# Fitting a minibinder to the helical face of YjbR

The binder covers a patch of YjbR, a protein from Lactobacillaceae, formed by two helical stretches and nearby loops. Alanine, valine and leucine lie among charged side chains on this surface.

Target sequence: MTIAQLVSTISQGQAITTDQPFNRPGNHNRIIFTAVRHAASKKIFALIYHQDGRLYMDLKADPAVAAELSDALPYITAGRHFDKQHWLTVDVNAVAAPTELIKLAAASYQLTA

Starting binder, 66 residues: NRRRDRRQIKAAILAILAATDDQVEETTPTAEAAIAIAERNGDSGYVKTLRLLLSVLLERYRRSQA

Folding the sequences together gives this model.
Amino acid sequence: MTIAQLVSTISQGQAITTDQPFNRPGNHNRIIFTAVRHAASKKIFALIYHQDGRLYMDLKADPAVAAELSDALPYITAGRHFDKQHWLTVDVNAVAAPTELIKLAAASYQLTA
Amino acid sequence: NRRRDRRQIKAAILAILAATDDQVEETTPTAEAAIAIAERNGDSGYVKTLRLLLSVLLERYRRSQA
Repeated sequence: MTIAQLVSTISQGQAITTDQPFNRPGNHNRIIFTAVRHAASKKIFALIYHQDGRLYMDLKADPAVAAELSDALPYITAGRHFDKQHWLTVDVNAVAAPTELIKLAAASYQLTA
Repeated sequence: NRRRDRRQIKAAILAILAATDDQVEETTPTAEAAIAIAERNGDSGYVKTLRLLLSVLLERYRRSQA
């Protein structure tokens, strides 16, 4: 799945924008982040990136839910780039079905509204 | 028993997450039971998440019936 396909999948008819933040001069980090935002507020509800040849997506979640999902599912871990208590990192291509991504992203969208 | 309640809520979250659009009828009782438990326990984060996930599944089911 490409970044563009993932953005299309999680957008679900919602008004969103995308951009590539954190691209500072002199940054050693070669990861290119795509932020997916509410169109009106510009709040990020998904952060998408490649790392070590794998596609990841960071999403907001309730802290208790985030803990349960990371414990139960090998493709979900504590968030790598935002507050680890409130964000998850999903290994996108390790998820069996797009419906899991859609539901998690919808939850993040509502939590960031 | 709070440990059993937590286990039931966790199982419901995982079930809704994995459910396909045609599994809405078999998944809804599990989700609603977990919501009731979370509401009784005052676990507002679980209630909000369960309702959001279930609402996404229900909306996808309704669209598939059009």

Binder helices 1 and 3 face the target around V65 to L73 and I102 to L111. All structures and outcomes here are computed predictions, and none has been checked by experiment. Each design edits the binder that ranks best so far, called the reference, and edits carry forward only when the design ranks better.

## Binder helices 2 and 3

Problem: Binder T49, in helix 3, rests against target V65. How does T49I fare?

Solution: It ranks far worse. I49 still meets target V65, but binder I13 loses that contact, and binder K10 loses its salt bridge to target E68. A larger side chain without the hydroxyl may disturb how the helices sit.

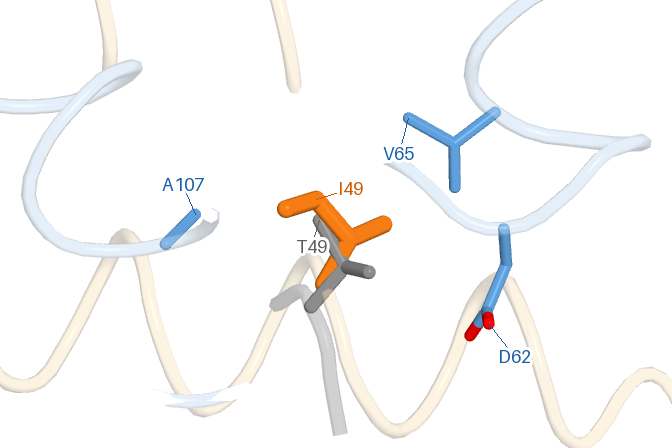
T49I near target D62, V65 and A107, with the old side chain gray, the new one orange and target residues blue. Throughout, dashed lines are the polar contacts of just the one model drawn; the text counts only contacts that most of the models share.

Problem: Farther along helix 3, V56 lies against target K103. What does V56Q do?

Solution: The design ranks far worse. Q56 touches target A106 instead of K103. A compact, nonpolar side chain probably suits the lysine's hydrocarbon stem better than a long, polar one.

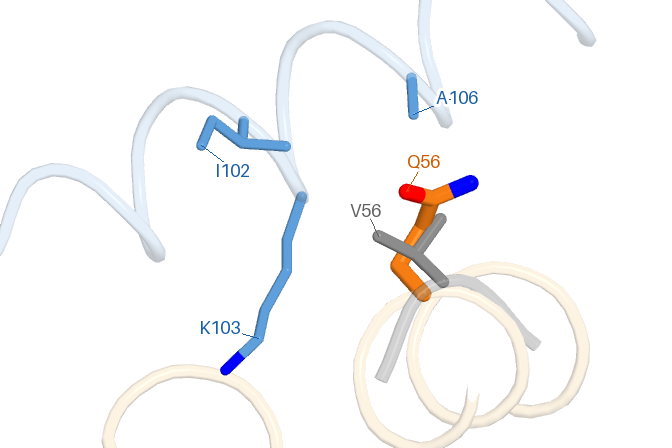
V56Q beside target I102, K103 and A106.

Problem: Binder A33, in helix 2, has no steady target contact. Does A33T matter?

Solution: The ranking hardly moves, and the reference stays. T33 also lacks a steady partner, which likely explains the tolerance.

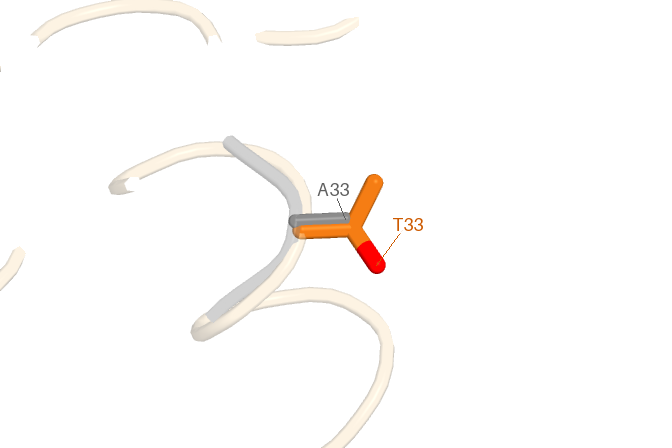
A33T, with no target residue close enough to draw.

## Around target K103 and the rim

Problem: In helix 1, L17 nestles against target K103 and L104 and makes a backbone hydrogen bond to K103. What follows from L17Y?

Solution: This design ranks far worse and cannot be placed reliably on the target. Tyrosine's rigid, polar-tipped ring may not fit the space leucine fills.

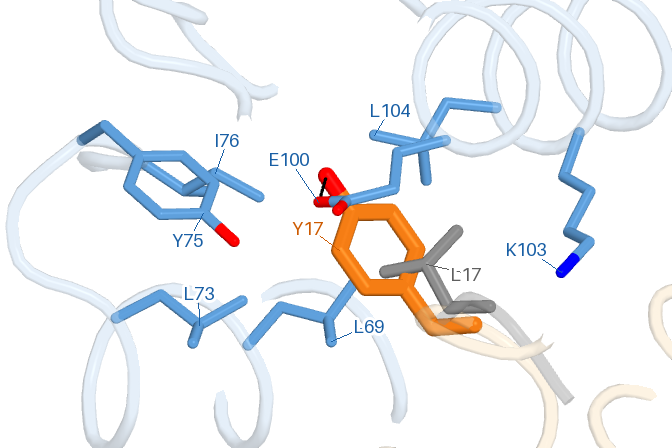
L17Y among target L69, L73, K103 and L104.

Problem: Binder G45, in helix 3, only grazes target D62 and V65. Where does G45Y rank?

Solution: Far worse than the reference. Y45 reaches target D62 and P63, but binder I13 and L52 lose target V65 and A107, respectively. The ring may prop the binder away from those nonpolar partners.

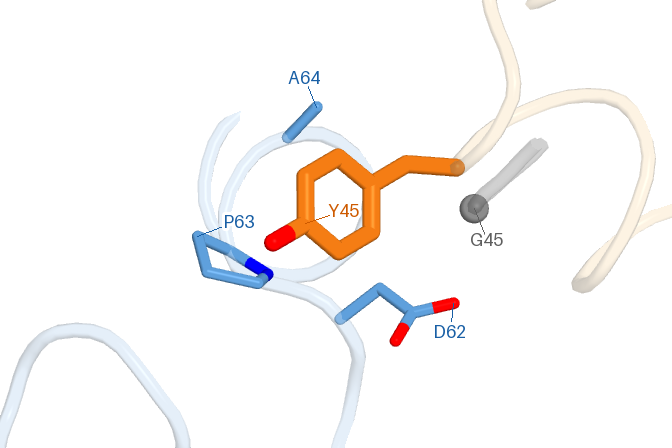
G45Y beside target D62, P63 and A64.

Problem: Binder L14, in helix 1, contacts target A72 and L73, while the binder's terminal A66 has no steady partner. What happens with L14P and A66Q?

Solution: The pair ranks far worse, leaving the binder's placement uncertain. Proline breaks helical hydrogen bonding and is the likelier cause, though this design does not separate the edits.

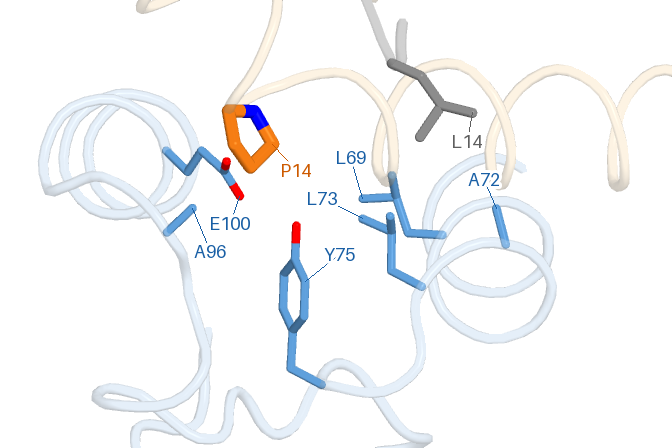
L14P laid onto the reference pose, near target L69, A72 and L73.

Problem: L17F puts phenylalanine where leucine meets target K103 and L104. How does it compare?

Solution: It ranks far worse. F17 keeps the backbone bond and touches target L69, L73, I76, E100 and L104. However, binder K10 loses target D71 and A72, and binder L14 loses target L73. The ring seems to make room at its neighbours' expense.

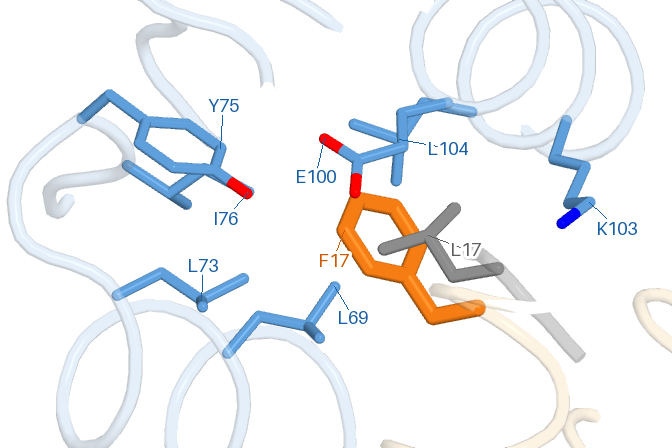
L17F among target L69, L73, I76, E100 and L104.

Problem: V56M lengthens the nonpolar side chain lying against target K103. What is the result?

Solution: The ranking is far worse. M56 touches target K103 and A106, but binder L57 loses its contact with that lysine. Taken with V56Q, this suggests that length is a problem regardless of polarity.

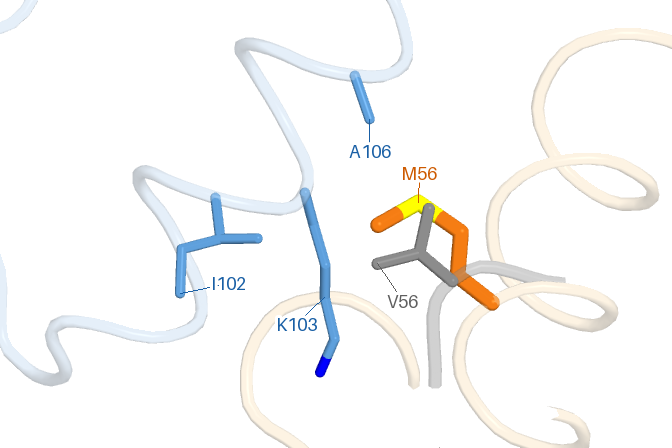
V56M beside target I102, K103 and A106.

Problem: Binder loop residue A19 makes a backbone hydrogen bond to target K103, and R63 in helix 3 brushes target Q12. How do A19V and R63F fare together?

Solution: They rank far worse, and no dependable arrangement emerges. Valine might crowd the loop, or phenylalanine might suit the polar rim poorly, but neither edit can be singled out.

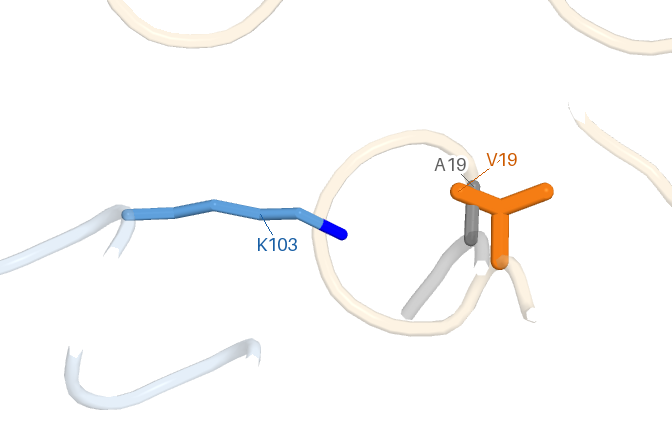
A19V beside target K103.

Problem: In helix 1, A18 has no steady contact, while R60 in helix 3 leans on target I102. What do A18S and R60H do?

Solution: The design ranks about level, so neither edit is kept. S18 skims target T99, E100 and K103, and H60 only brushes target I102. Both positions may be tolerant, or small effects may cancel.

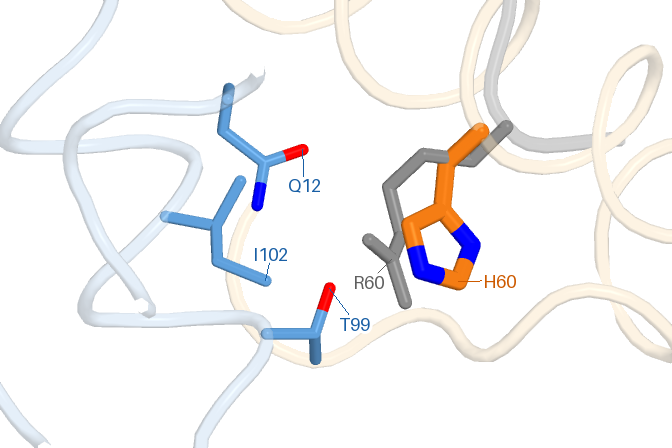
R60H near target Q12, T99 and I102.

Problem: Binder L17 and L53 meet target K103 from different helices, with L17 also touching target L104. What comes of combining L17F with L53V?

Solution: The combination ranks far worse and has no trustworthy placement. Trimming binder position 53 apparently does not compensate for the ring at 17.

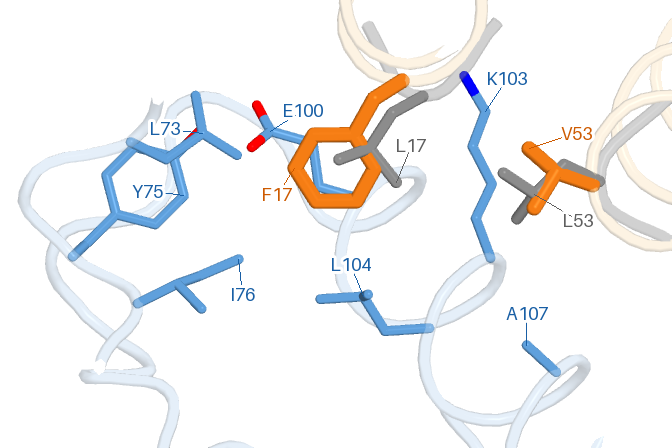
L17F and L53V near target L73, K103, L104 and A107.

Problem: Binder L17 lies against target K103 and L104, and Y46 in helix 3 against target A64 and V65. Where does L17Q with Y46F rank?

Solution: It ranks far worse, with a pose too uncertain to interpret. Burying a polar amide at binder position 17 is a plausible cost, although Y46F may contribute.

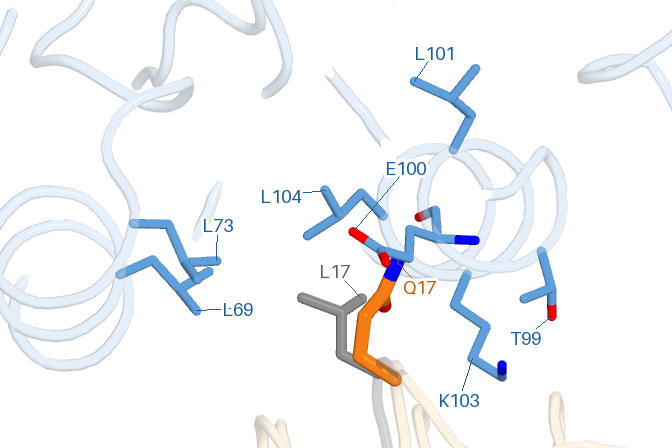
L17Q laid onto the reference pose, near target L69, K103 and L104.

## Along the target helix from A64 to A72

Problem: In helix 3, V47 has no steady partner and T49 touches target V65. What is the effect of V47T with T49I?

Solution: Together they rank far worse. T47 finds no partner and I49 stays on target V65, while binder K10 and I13 lose packing against target E68 and V65, respectively. T49I ranks similarly alone, so it could account for the drop.

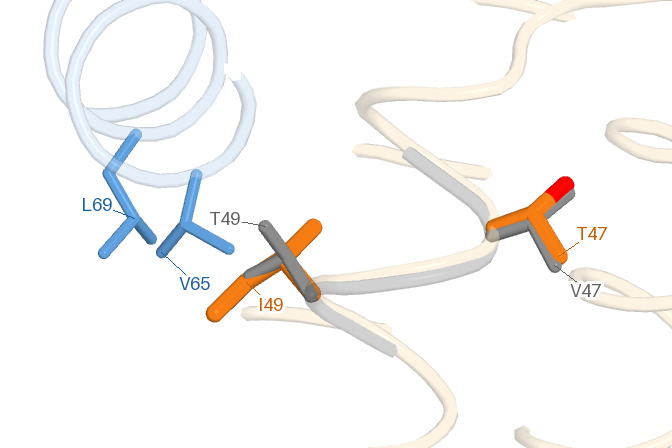
T49I and V47T near target V65 and L69, with the old binder laid onto the new pose.

Problem: L14A shortens the helix 1 side chain that contacts target A72 and L73. How does the design respond?

Solution: It ranks far better and becomes the reference. A14 only grazes target L73, and the binder shifts. Binder I13 moves from target V65 to A72, binder K10 leaves target E68 and settles against D71, and binder Y46 hydrogen-bonds to that aspartate. Alanine, which favors a helix as proline does not, probably leaves room for a better overall fit.

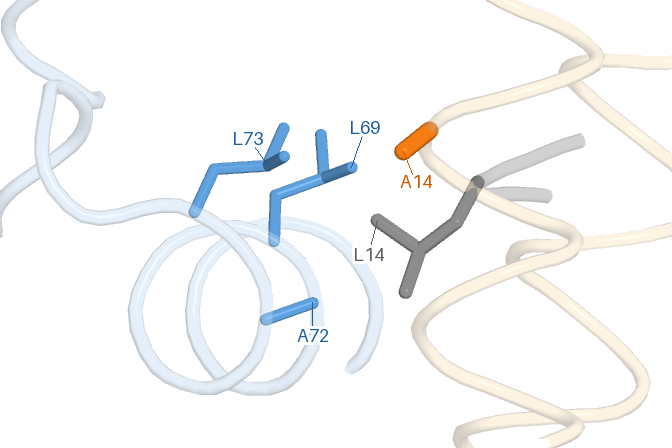
L14A beside target L69, A72 and L73.

Problem: In helix 3, K48 now lies against target D62 and V65, forming a salt bridge with D62. Binder A66 has no steady contact. What do K48Q and A66Q bring?

Solution: The design ranks better, and both edits join the reference. Q48 hydrogen-bonds to target D62 and still touches V65, while binder Q66 remains without a partner. A neutral amide may fit beside the aspartate at a lower cost in shed water, but K48Q is not tested alone.

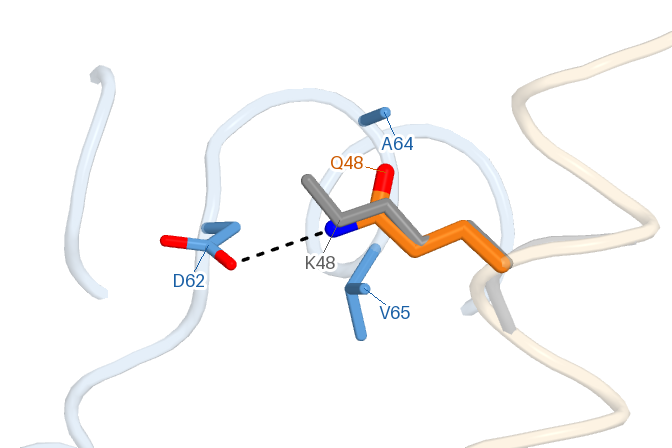
K48Q beside target D62, A64 and V65.

Problem: Binder T49 now sits against target E68 and L69. What happens when T49V swaps its hydroxyl for a methyl group?

Solution: The result ranks far worse. V49 touches target V65, E68 and L69 in a different pose. Since valine is about threonine's size and isoleucine also ranks far worse, the hydroxyl probably matters, though the contacts do not show how.

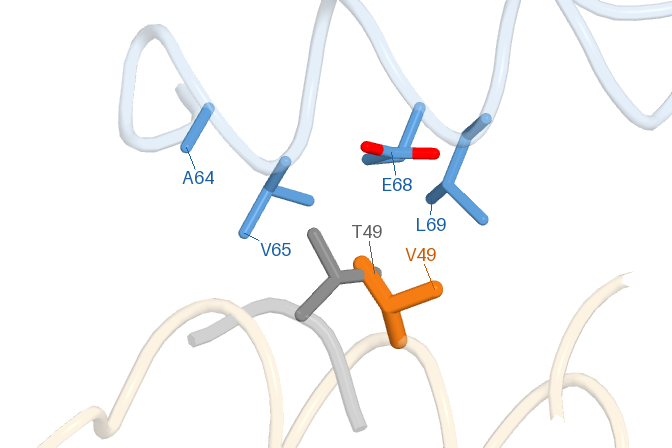
T49V among target A64, V65, E68 and L69.

Problem: In helix 1, I13 rests on target A72. How does I13R compare?

Solution: Arginine ranks far worse, and the binder finds no reliable position. A long, charged side chain likely fits poorly against this small nonpolar patch.

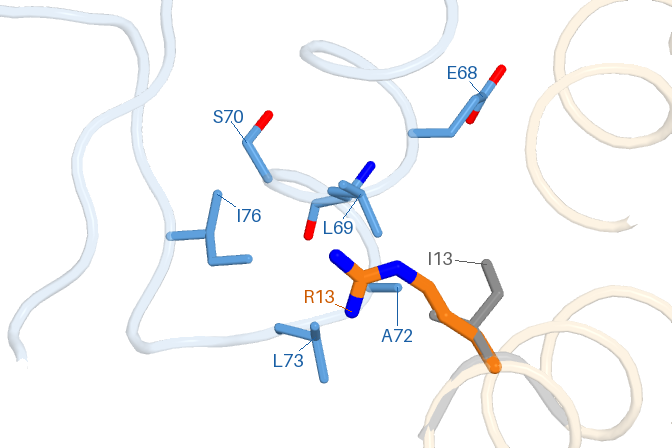
I13R laid onto the reference pose, near target E68, L69, A72 and L73.

## The polar edges of the site

Problem: Binder R60 now hydrogen-bonds to target Q12 and lies against target I102 and K103. What does R60Y change?

Solution: The ranking is essentially unchanged, and R60 stays. Y60 keeps both packing partners and hydrogen-bonds to target T99 instead, while binder I13 gains target L73. One polar contact seems to stand in for another.

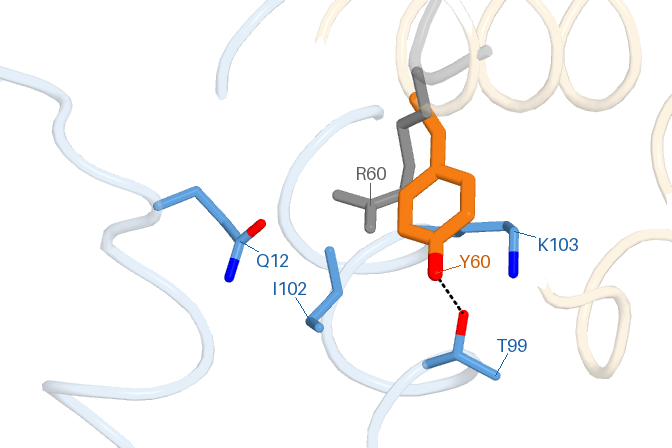
R60Y among target Q12, T99, I102 and K103.

Problem: Binder Y46 leans on target E68 and hydrogen-bonds to target D71. Where does Y46A rank?

Solution: It ranks better and becomes the reference. A46 hardly reaches target E68, but that glutamate gains a salt bridge with binder R6 and contact with binder I13. Removing the ring may give helix 1 access to it.

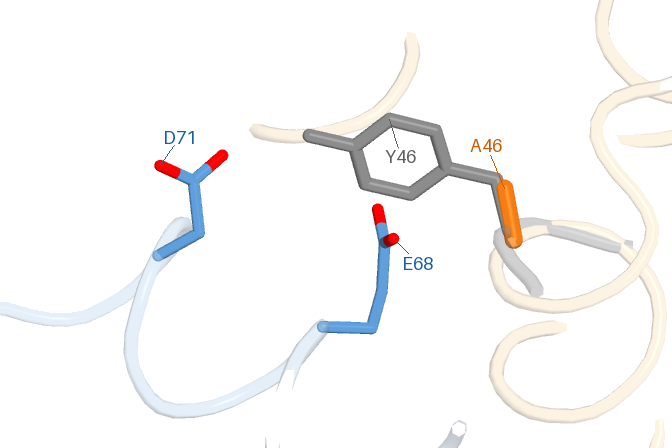
Y46A beside target E68 and D71.

## The whole interface

The best design overall carries L14A, Y46A, K48Q and A66Q, and ranks far better than the start.

Final sequence: NRRRDRRQIKAAIAAILAATDDQVEETTPTAEAAIAIAERNGDSGAVQTLRLLLSVLLERYRRSQQ

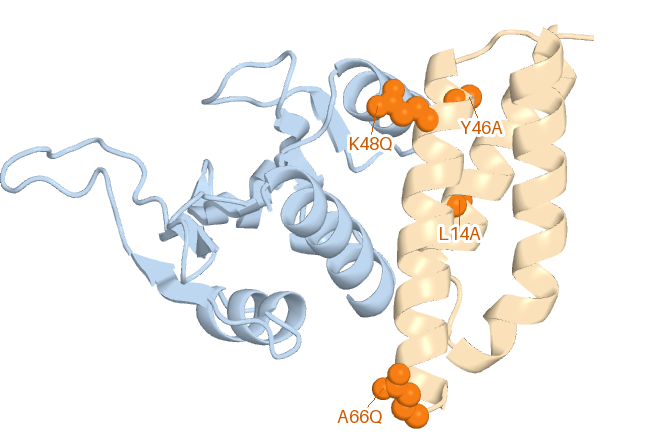
The final complex, with the target pale blue, the binder pale orange and side chains that differ from the start as orange spheres.

The predictions favor an aliphatic centre on the binder: I13 against target E68, A72 and L73, L17 against target E100 and L104, and a compact V56 against target K103 and A107. Binder L52 and L57 extend this packing, while binder L17 and A19 make backbone hydrogen bonds to target K103.

Around that centre, they favor small alanines at binder positions 14 and 46, threonine at 49, and possibly glutamine at 48 facing target D62. Positively charged R6 and K10 on the binder meet the target's acidic E68 and D71 patch, and binder position 60 accepts some variety.

The predictions disfavor aromatic rings at binder positions 17 and 45, long side chains at 56, arginine at 13, nonpolar replacements at 49, and probably proline in helix 1. On this surface, extra contacts from one side chain appear to matter less than how both helices sit.